Engineer: The target is a DUF1488 domain-containing protein from Burkholderiaceae.

Target sequence: MIGAQHSHEPSLVENGRAVMFKVVTAGREVKAMITRTALEQYFWLGPDASEGRVLRIFADGRQRITAVTQRVALRSGATEVRLDAEDFAS

Starting minibinder: MTEEERRLIEELRRLTKNSKSLAAENIRFALKQYFKIDDIAELERAVEARMKRKISEEERVLLELLLRLVRARKRREAQ

Folding the sequences together gives this model.
């Protein structure tokens, strides 16, 4: 994909312990992260999964992750949001 | 894919088809991973880790079926 998706490309950060991504909410861009722990507990990521598996699990769960991110960002008013396992409980 | 695997997939789909519960949603996502994953042992470890946590009786029934499915595939791929 040429050029059009750079701002949406997720990346591994914190030495592979989180995935960074961007979400648009209420017309503004929010910088977000989801921890590897959240992916393990709620998205079936294996505890020793490769970095490629982390990004694939993230991609497959992105719709749900985006919805949670939007709710958290709206509640806090923050332009940067970090999602951990607690954000996906119930 | 073996007949055992087919039957377990069908049963998991039947049990989760009309449910909006978190357990059913999690199982539907796990089935999505089952069909995409190259290394089935990774999914097996994830299921085993989930079963070690507090889980509802509904979730336990579904996870036991899922674990049987994953292990059936693992046995097939080891042959």
């Amino acid at each position: 994909m040429i050029g059009a998706q750079h701002s949406h490309e997720p990346s591994l950060v914190e030495n592979g312990r989180a995935v960074m991504f961007k979400v648009v909410t209420a017309g503004r861009e929010v910088k977000a992260m989801i921890t590897r722990t959240a992916l393990e507990q709620y998205f079936w990521l294996g505890p020793d999964a490769s970095e490629g598996r982390v990004l694939r699990i993230f991609a497959d769960g992105r719709q749900r992750i985006t919805a949670v991110t939007q709710r958290v960002a709206l509640r806090s008013g923050a332009t940067e949001v970090r999602l951990d396992a607690e954000d996906f409980a119930s | 894919m073996t007949e055992e695997e087919r039957r377990l997939i069908e049963e998991l789909r039947r049990l989760t088809k009309n449910s909006k519960s978190l357990a059913a949603e999690n199982i539907r996502f796990a089935l999505k991973q089952y069909f995409k994953i190259d290394d089935i042992a990774e999914l097996e470890r994830a299921v085993e880790a989930r079963m070690k946590r507090k889980i509802s009786e509904e979730e336990r029934v579904l996870l036991e079926l899922l674990l049987r499915l994953v292990r059936a595939r693992k046995r097939r791929e080891a042959q």

Analyst: Nothing here is measured; every structure and every effect on binding is a model's prediction.

Engineer: Is the binder weaker or stronger with A30L?

Analyst: Weaker, by prediction, so the starting design remains the current lead. Binder A30, in helix 2, rests against target W44. Leucine keeps that contact, but its neighbours adjust: binder I27 reaches W44 while F29 leaves it, and binder Q33 loses target I57. The larger side chain may crowd a snug site.

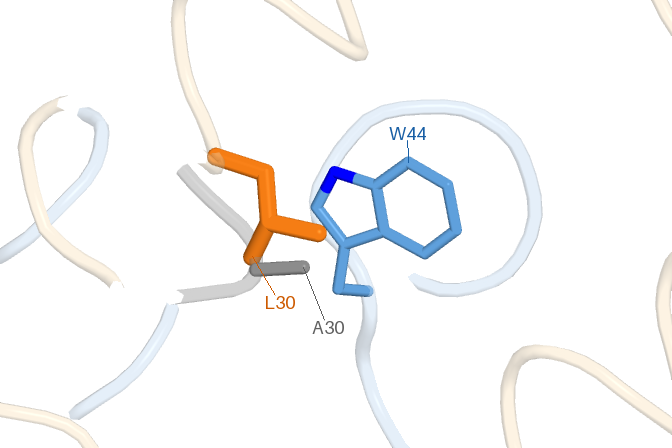
A30L is shown beside target W44, with the old side chain gray, the new one orange and the target blue. Here and below, any dashes link polar atoms that lie close in one sampled model; the text counts only contacts that most of the models share.

Engineer: What would you anticipate from K32Y/Q33W/A46F?

Analyst: A large predicted decline, with no reliable placement on the target. In the current lead, binder K32 and Q33 hydrogen-bond to target D60, and binder A46 in helix 3 touches target W44. Aromatic rings could disrupt the polar contacts or overfill the space, but no single edit can be blamed.

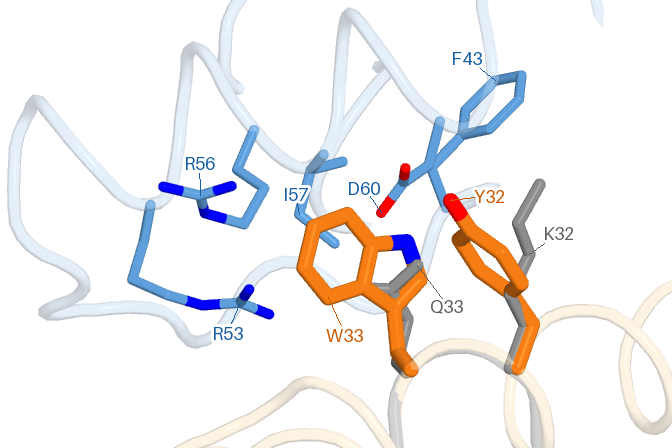
Q33W and K32Y are laid onto the earlier design's pose, near target R53, I57 and D60.

Engineer: How would you characterise the effect of F29V/I37H/V47I?

Analyst: Very unfavourable for predicted binding, and the bound arrangement becomes uncertain. Binder F29 in helix 2 normally spans target F43, W44, D60 and G61, while the binder's loop residue I37 meets target R53 and its V47 meets W44. Valine probably cannot cover the same surface as phenylalanine, though the other edits may contribute.

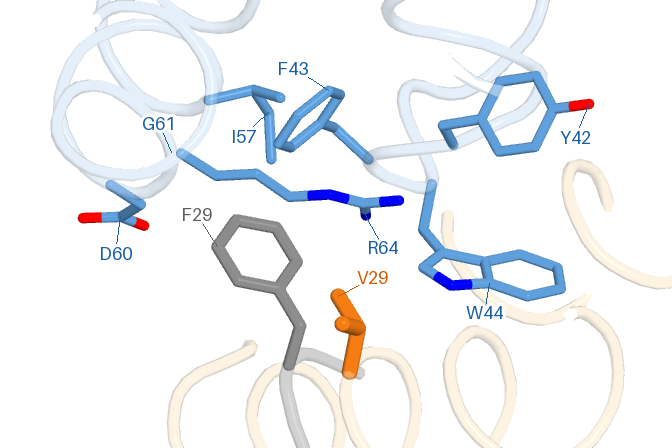
F29V is shown among target residues including F43, W44, D60 and G61.

Engineer: Suppose Q33H/I37G goes in. What happens to binding?

Analyst: Predicted binding decreases sharply, and no trustworthy complex emerges. Binder Q33 ordinarily lies against target I57 and hydrogen-bonds to D60. Histidine may not reproduce that geometry, and glycine removes the binder side chain that leans on target R53. Either change could be responsible.

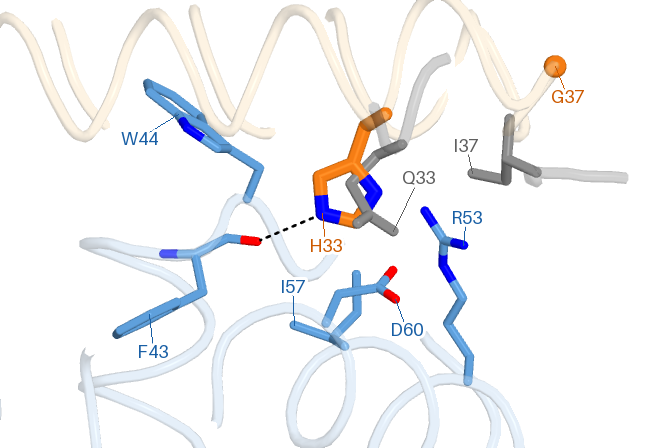
Q33H and I37G are shown near target R53, I57 and D60.

Engineer: Can you tell me whether I27M/R60K damages the interface?

Analyst: No, it is predicted to benefit binding, and both edits enter the current lead. Binder position 27 is in helix 2 and position 60 in helix 4. Neither holds a consistent contact with the target before or after, so the contacts do not explain the gain.

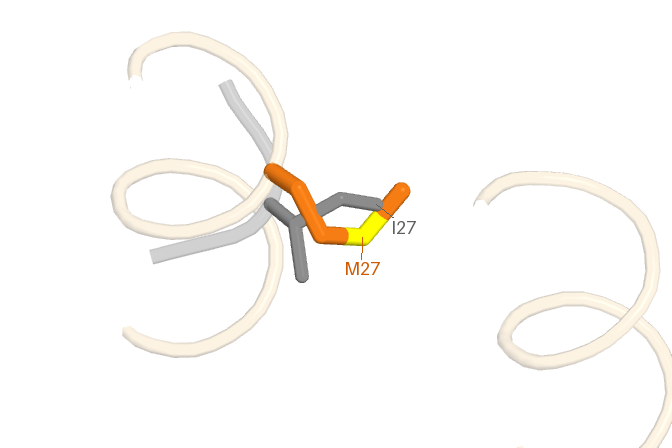
I27M is shown with no target residue close enough to draw.

Engineer: Does the I55V variant retain less affinity than the current lead?

Analyst: No, it is predicted to hold more, so I55V is carried forward. This trims a binder loop side chain by one carbon. Neither isoleucine nor valine steadily engages the target, which leaves the reason open.

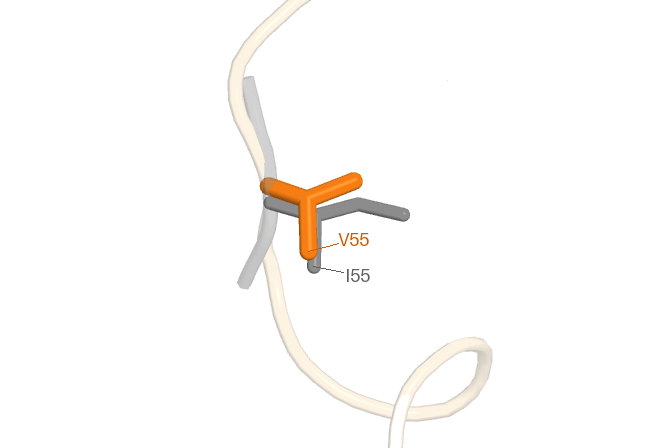
I55V is shown without target residues, as none is near enough.

Engineer: Weaker or stronger with Q33M/M51Q/V55L?

Analyst: Much weaker, in the prediction. In the current lead, binder Q33 hydrogen-bonds to target R53 and D60. Methionine touches target I57 and W44 but cannot replace those bonds, which plausibly accounts for the loss. Binder positions 51 and 55 stay off the interface, yet position 55 has already mattered from there.

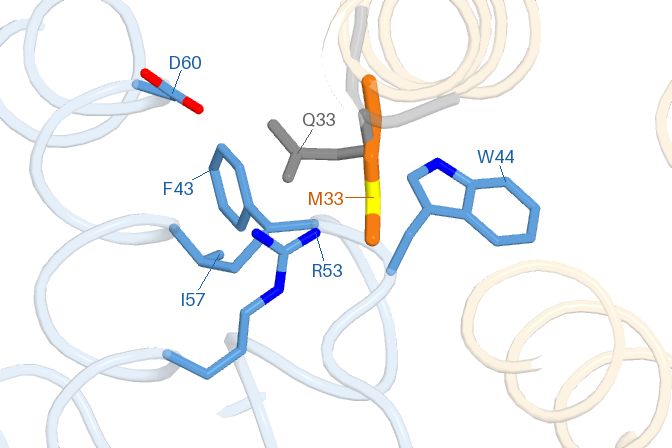
Q33M is shown with target W44, R53, I57 and D60.

Engineer: What outcome would you expect from F29M/R53E?

Analyst: A decline in modelled binding. Methionine at binder position 29 keeps target F43, W44 and G61 but loses D60. The binder's own R53, in a loop, rests against target Q41, which glutamate only grazes. Both edits thin the interface, and their effects cannot be separated.

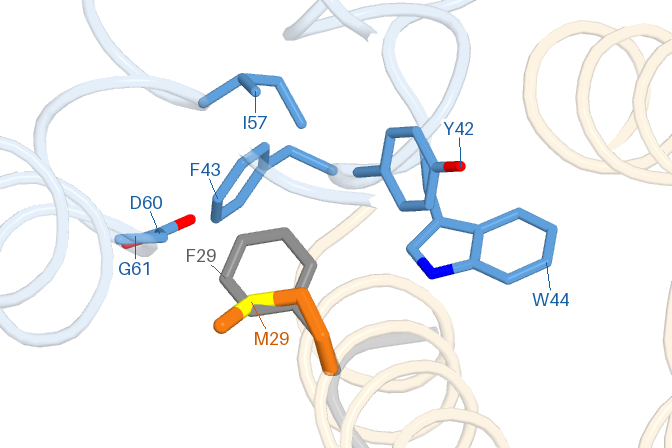
F29M is shown against target F43, W44, D60 and G61.

Engineer: Characterise the effect of K32Y/V47Y for me.

Analyst: Strongly unfavourable: predicted binding suffers. The new tyrosines still touch target D60 and W44 respectively, but binder position 32 loses its hydrogen bond to the D60 backbone. Binder Q33 also trades target I57 and D60 for F43 and W44, suggesting that the added bulk disturbs the fit nearby.

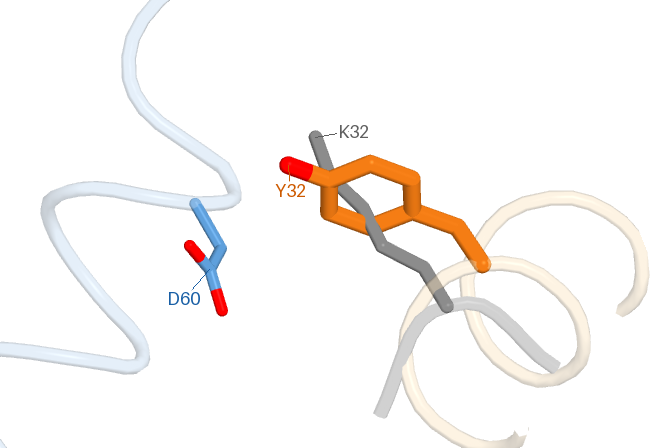
K32Y is shown next to target D60.

Engineer: If A30K is introduced, what happens to binding?

Analyst: It is predicted to decrease steeply. Where alanine simply touches target W44, lysine also reaches Y42 and hydrogen-bonds to the Q41 backbone. But the binder shifts: its N26 loses a backbone hydrogen bond to W44, and its F29 and K32 no longer rest on target D60. Together with A30L, this suggests position 30 needs to stay small.

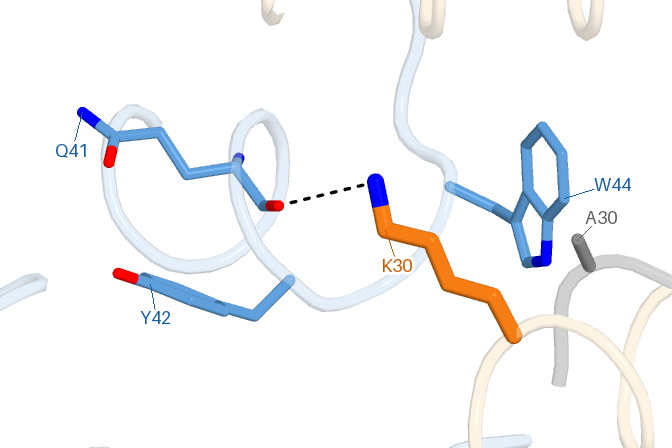
A30K is shown with target Q41, Y42 and W44.

Engineer: Would F29R/A46I damage the interface?

Analyst: Yes, binding is expected to suffer badly. Of the target residues under binder F29, arginine keeps only F43, and it brings a positive charge close to target R64. Binder N26 also loses its hydrogen bond to R64. Repulsion is a plausible cause, although binder I46, touching target G46 as well as W44, may add crowding.

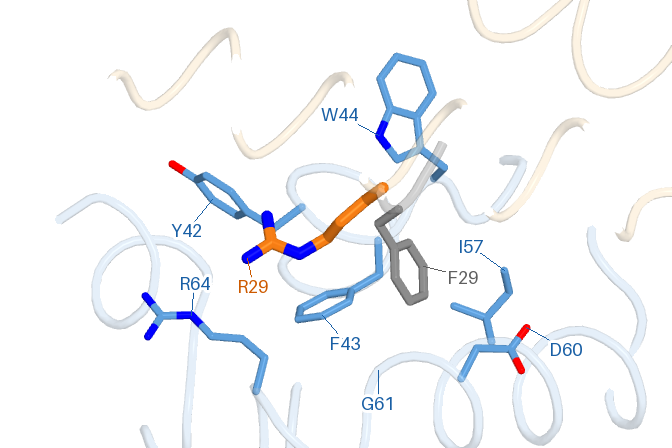
F29R is shown near target F43, W44, D60 and R64.

Engineer: Does I37M/L43M/L66D retain less affinity than the current lead?

Analyst: Yes, far less by prediction, with no dependable docking. Binder I37 contacts target R53 in the current lead, while binder L43 in helix 3 and L66 in helix 4 help enclose target W44. A charged aspartate probably suits that greasy pocket poorly, but the methionines cannot be cleared.

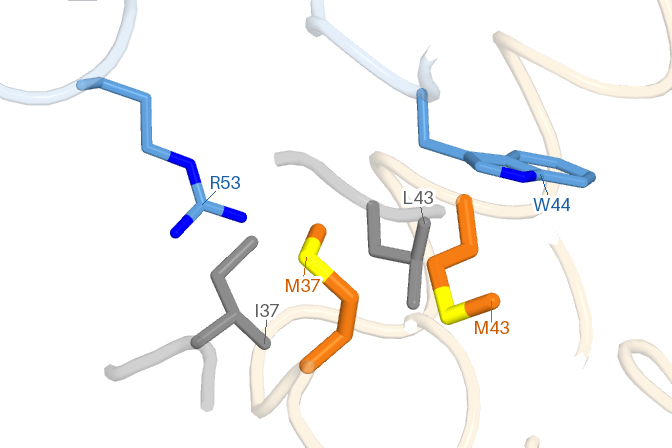
I37M and L43M are shown with target W44 and R53.

Engineer: Is the binder weaker or stronger with E42T?

Analyst: Far weaker, as computed. Binder E42 in helix 3 forms a salt bridge with target R53 and a hydrogen bond to the G46 backbone. Short, uncharged threonine makes neither and merely brushes G46 and P47. Binder I37 also loses target R53, so the glutamate appears to secure this edge of the interface.

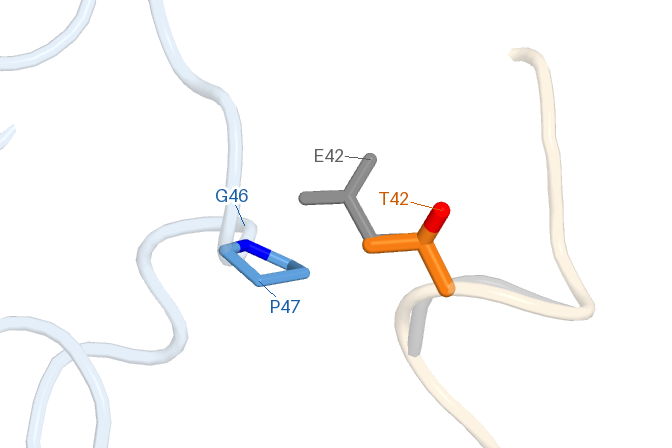
E42T is shown near target G46 and P47, with the old binder laid onto the new pose.

Engineer: What would you anticipate with E42Y?

Analyst: A large decline in predicted binding. Tyrosine lies along target L45, G46 and P47 and hydrogen-bonds to the L45 backbone, but the salt bridge is gone and binder I37 again leaves target R53. Small and large neutral replacements both fare badly, which points to the charge pairing as the likely need.

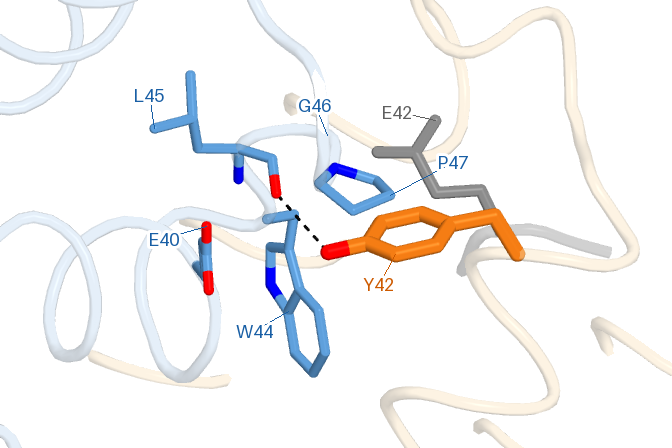
E42Y is shown near target L45, G46 and P47, with the old binder laid onto the new pose.

Engineer: How would you characterise N26M/K32R/L63Y?

Analyst: Favourable: predicted binding improves, and all three edits join the current lead. In binder helix 2, M26 gives up asparagine's hydrogen bond to target R64, keeps the backbone bond to W44, and settles against the Y42 and W44 rings. Binder Y63 in helix 4 touches W44 as leucine does, while R32 lets go of target D60. Covering aromatic surface with flexible, nonpolar methionine may help, but no edit is isolated. Binder E42 loses target G46 yet keeps its salt bridge.

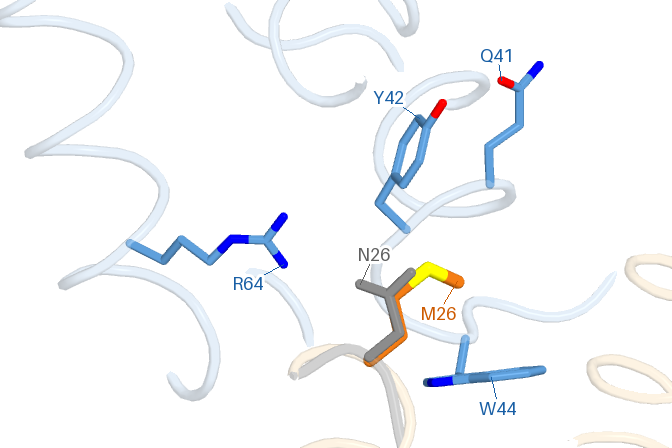
N26M is shown with target Q41, Y42, W44 and R64.

Engineer: Suppose Q33F/R45L/R50I is introduced. What happens?

Analyst: Modelled binding decreases greatly. Binder F33 keeps target I57 but lacks glutamine's hydrogen bonds to target R53 and D60. In helix 3, binder I50 still touches target Q41 and W44 but loses arginine's bond to the Q41 backbone. Binder position 45 only skims target P47 either way. The missing polar bonds are a likely cost.

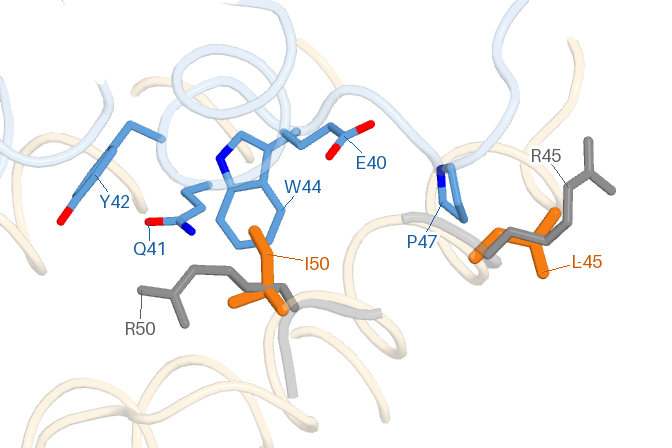
R50I and R45L are shown near target Q41, W44 and P47.

Engineer: Can you say whether F29H/Y63F/L66M damages the interface?

Analyst: Yes, binding is predicted to suffer. Histidine at binder position 29 gains target W44 but loses G61, and binder Q33 swaps its hydrogen bond to target D60 for one to the F43 backbone. Binder F63 stays on W44, whereas M66 loses leucine's contact with it. The more polar ring at 29 or a looser pocket could be responsible.

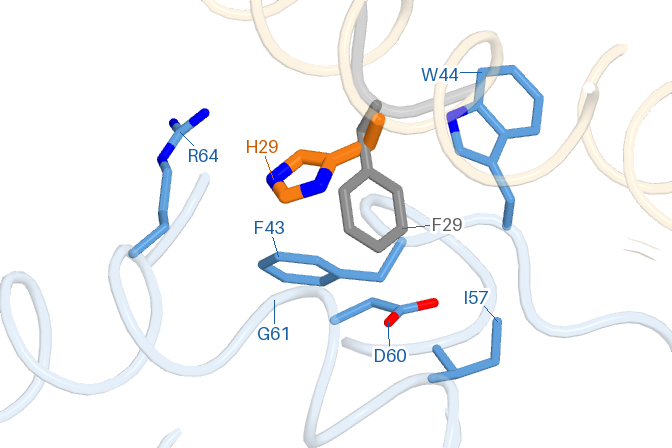
F29H is shown among target F43, W44, D60 and G61.

Engineer: Does A30V/R50Y/R53Q retain less affinity than the current lead?

Analyst: Yes, much less is predicted, and the binder has no convincing position on the target. The edits enlarge binder A30 beside target W44 and replace the binder arginines that meet target Q41. Crowding would fit the other edits at position 30, though losing the arginines may matter too.

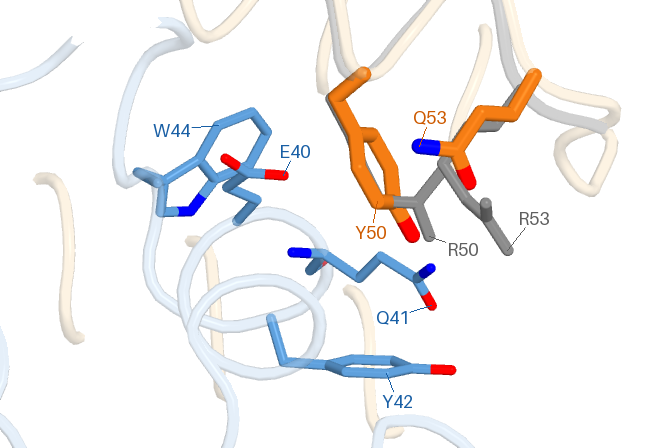
R50Y and R53Q are laid onto the earlier design's pose, near target E40, Q41, Y42 and W44.

Engineer: Which design is best overall?

Analyst: The one carrying N26M/I27M/K32R/I55V/R60K/L63Y. It is predicted to bind far better than the start, with a confidently modelled interface.

Final sequence: MTEEERRLIEELRRLTKNSKSLAAEMMRFALRQYFKIDDIAELERAVEARMKRKVSEEEKVLYELLLRLVRARKRREAQ

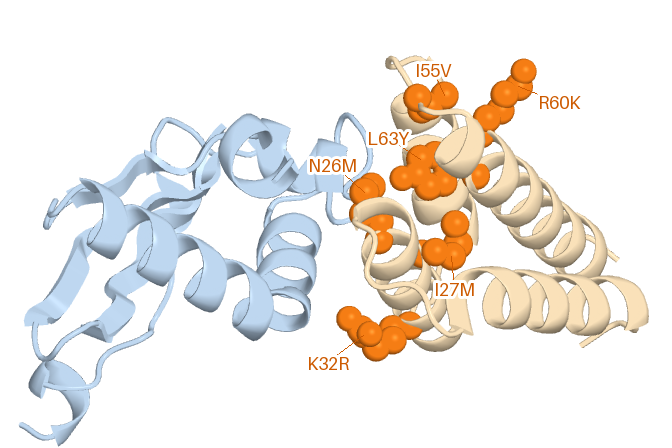
The final complex shows the target in pale blue and the binder in pale orange, with side chains changed from the start as orange spheres.

Engineer: What does this target want from a binder?

Analyst: The predictions favour a close-fitting, largely nonpolar pocket around target W44, built from binder M26, A30, A46, V47, Y63 and L66, with a backbone hydrogen bond from position 26. Beside it, binder L22 and M26 cover target Y42, and phenylalanine at binder position 29 spans target F43, D60 and G61.

Around that core they favour matched polar groups. Binder E42 pairs with target R53, binder K36 pairs with target D60, and binder Q33 hydrogen-bonds to both target residues. Binder R50 holds the backbone of target Q41.

The clearest things to avoid, judging from single edits, are enlarging binder A30 and removing the charge of E42. Replacing binder F29, Q33, I37 or R50, or adding bulk at 46 or 47, also fares poorly, though only combined edits show this. Extra contacts do not reliably improve predicted binding when the small pocket residue or the salt bridge is sacrificed to make them.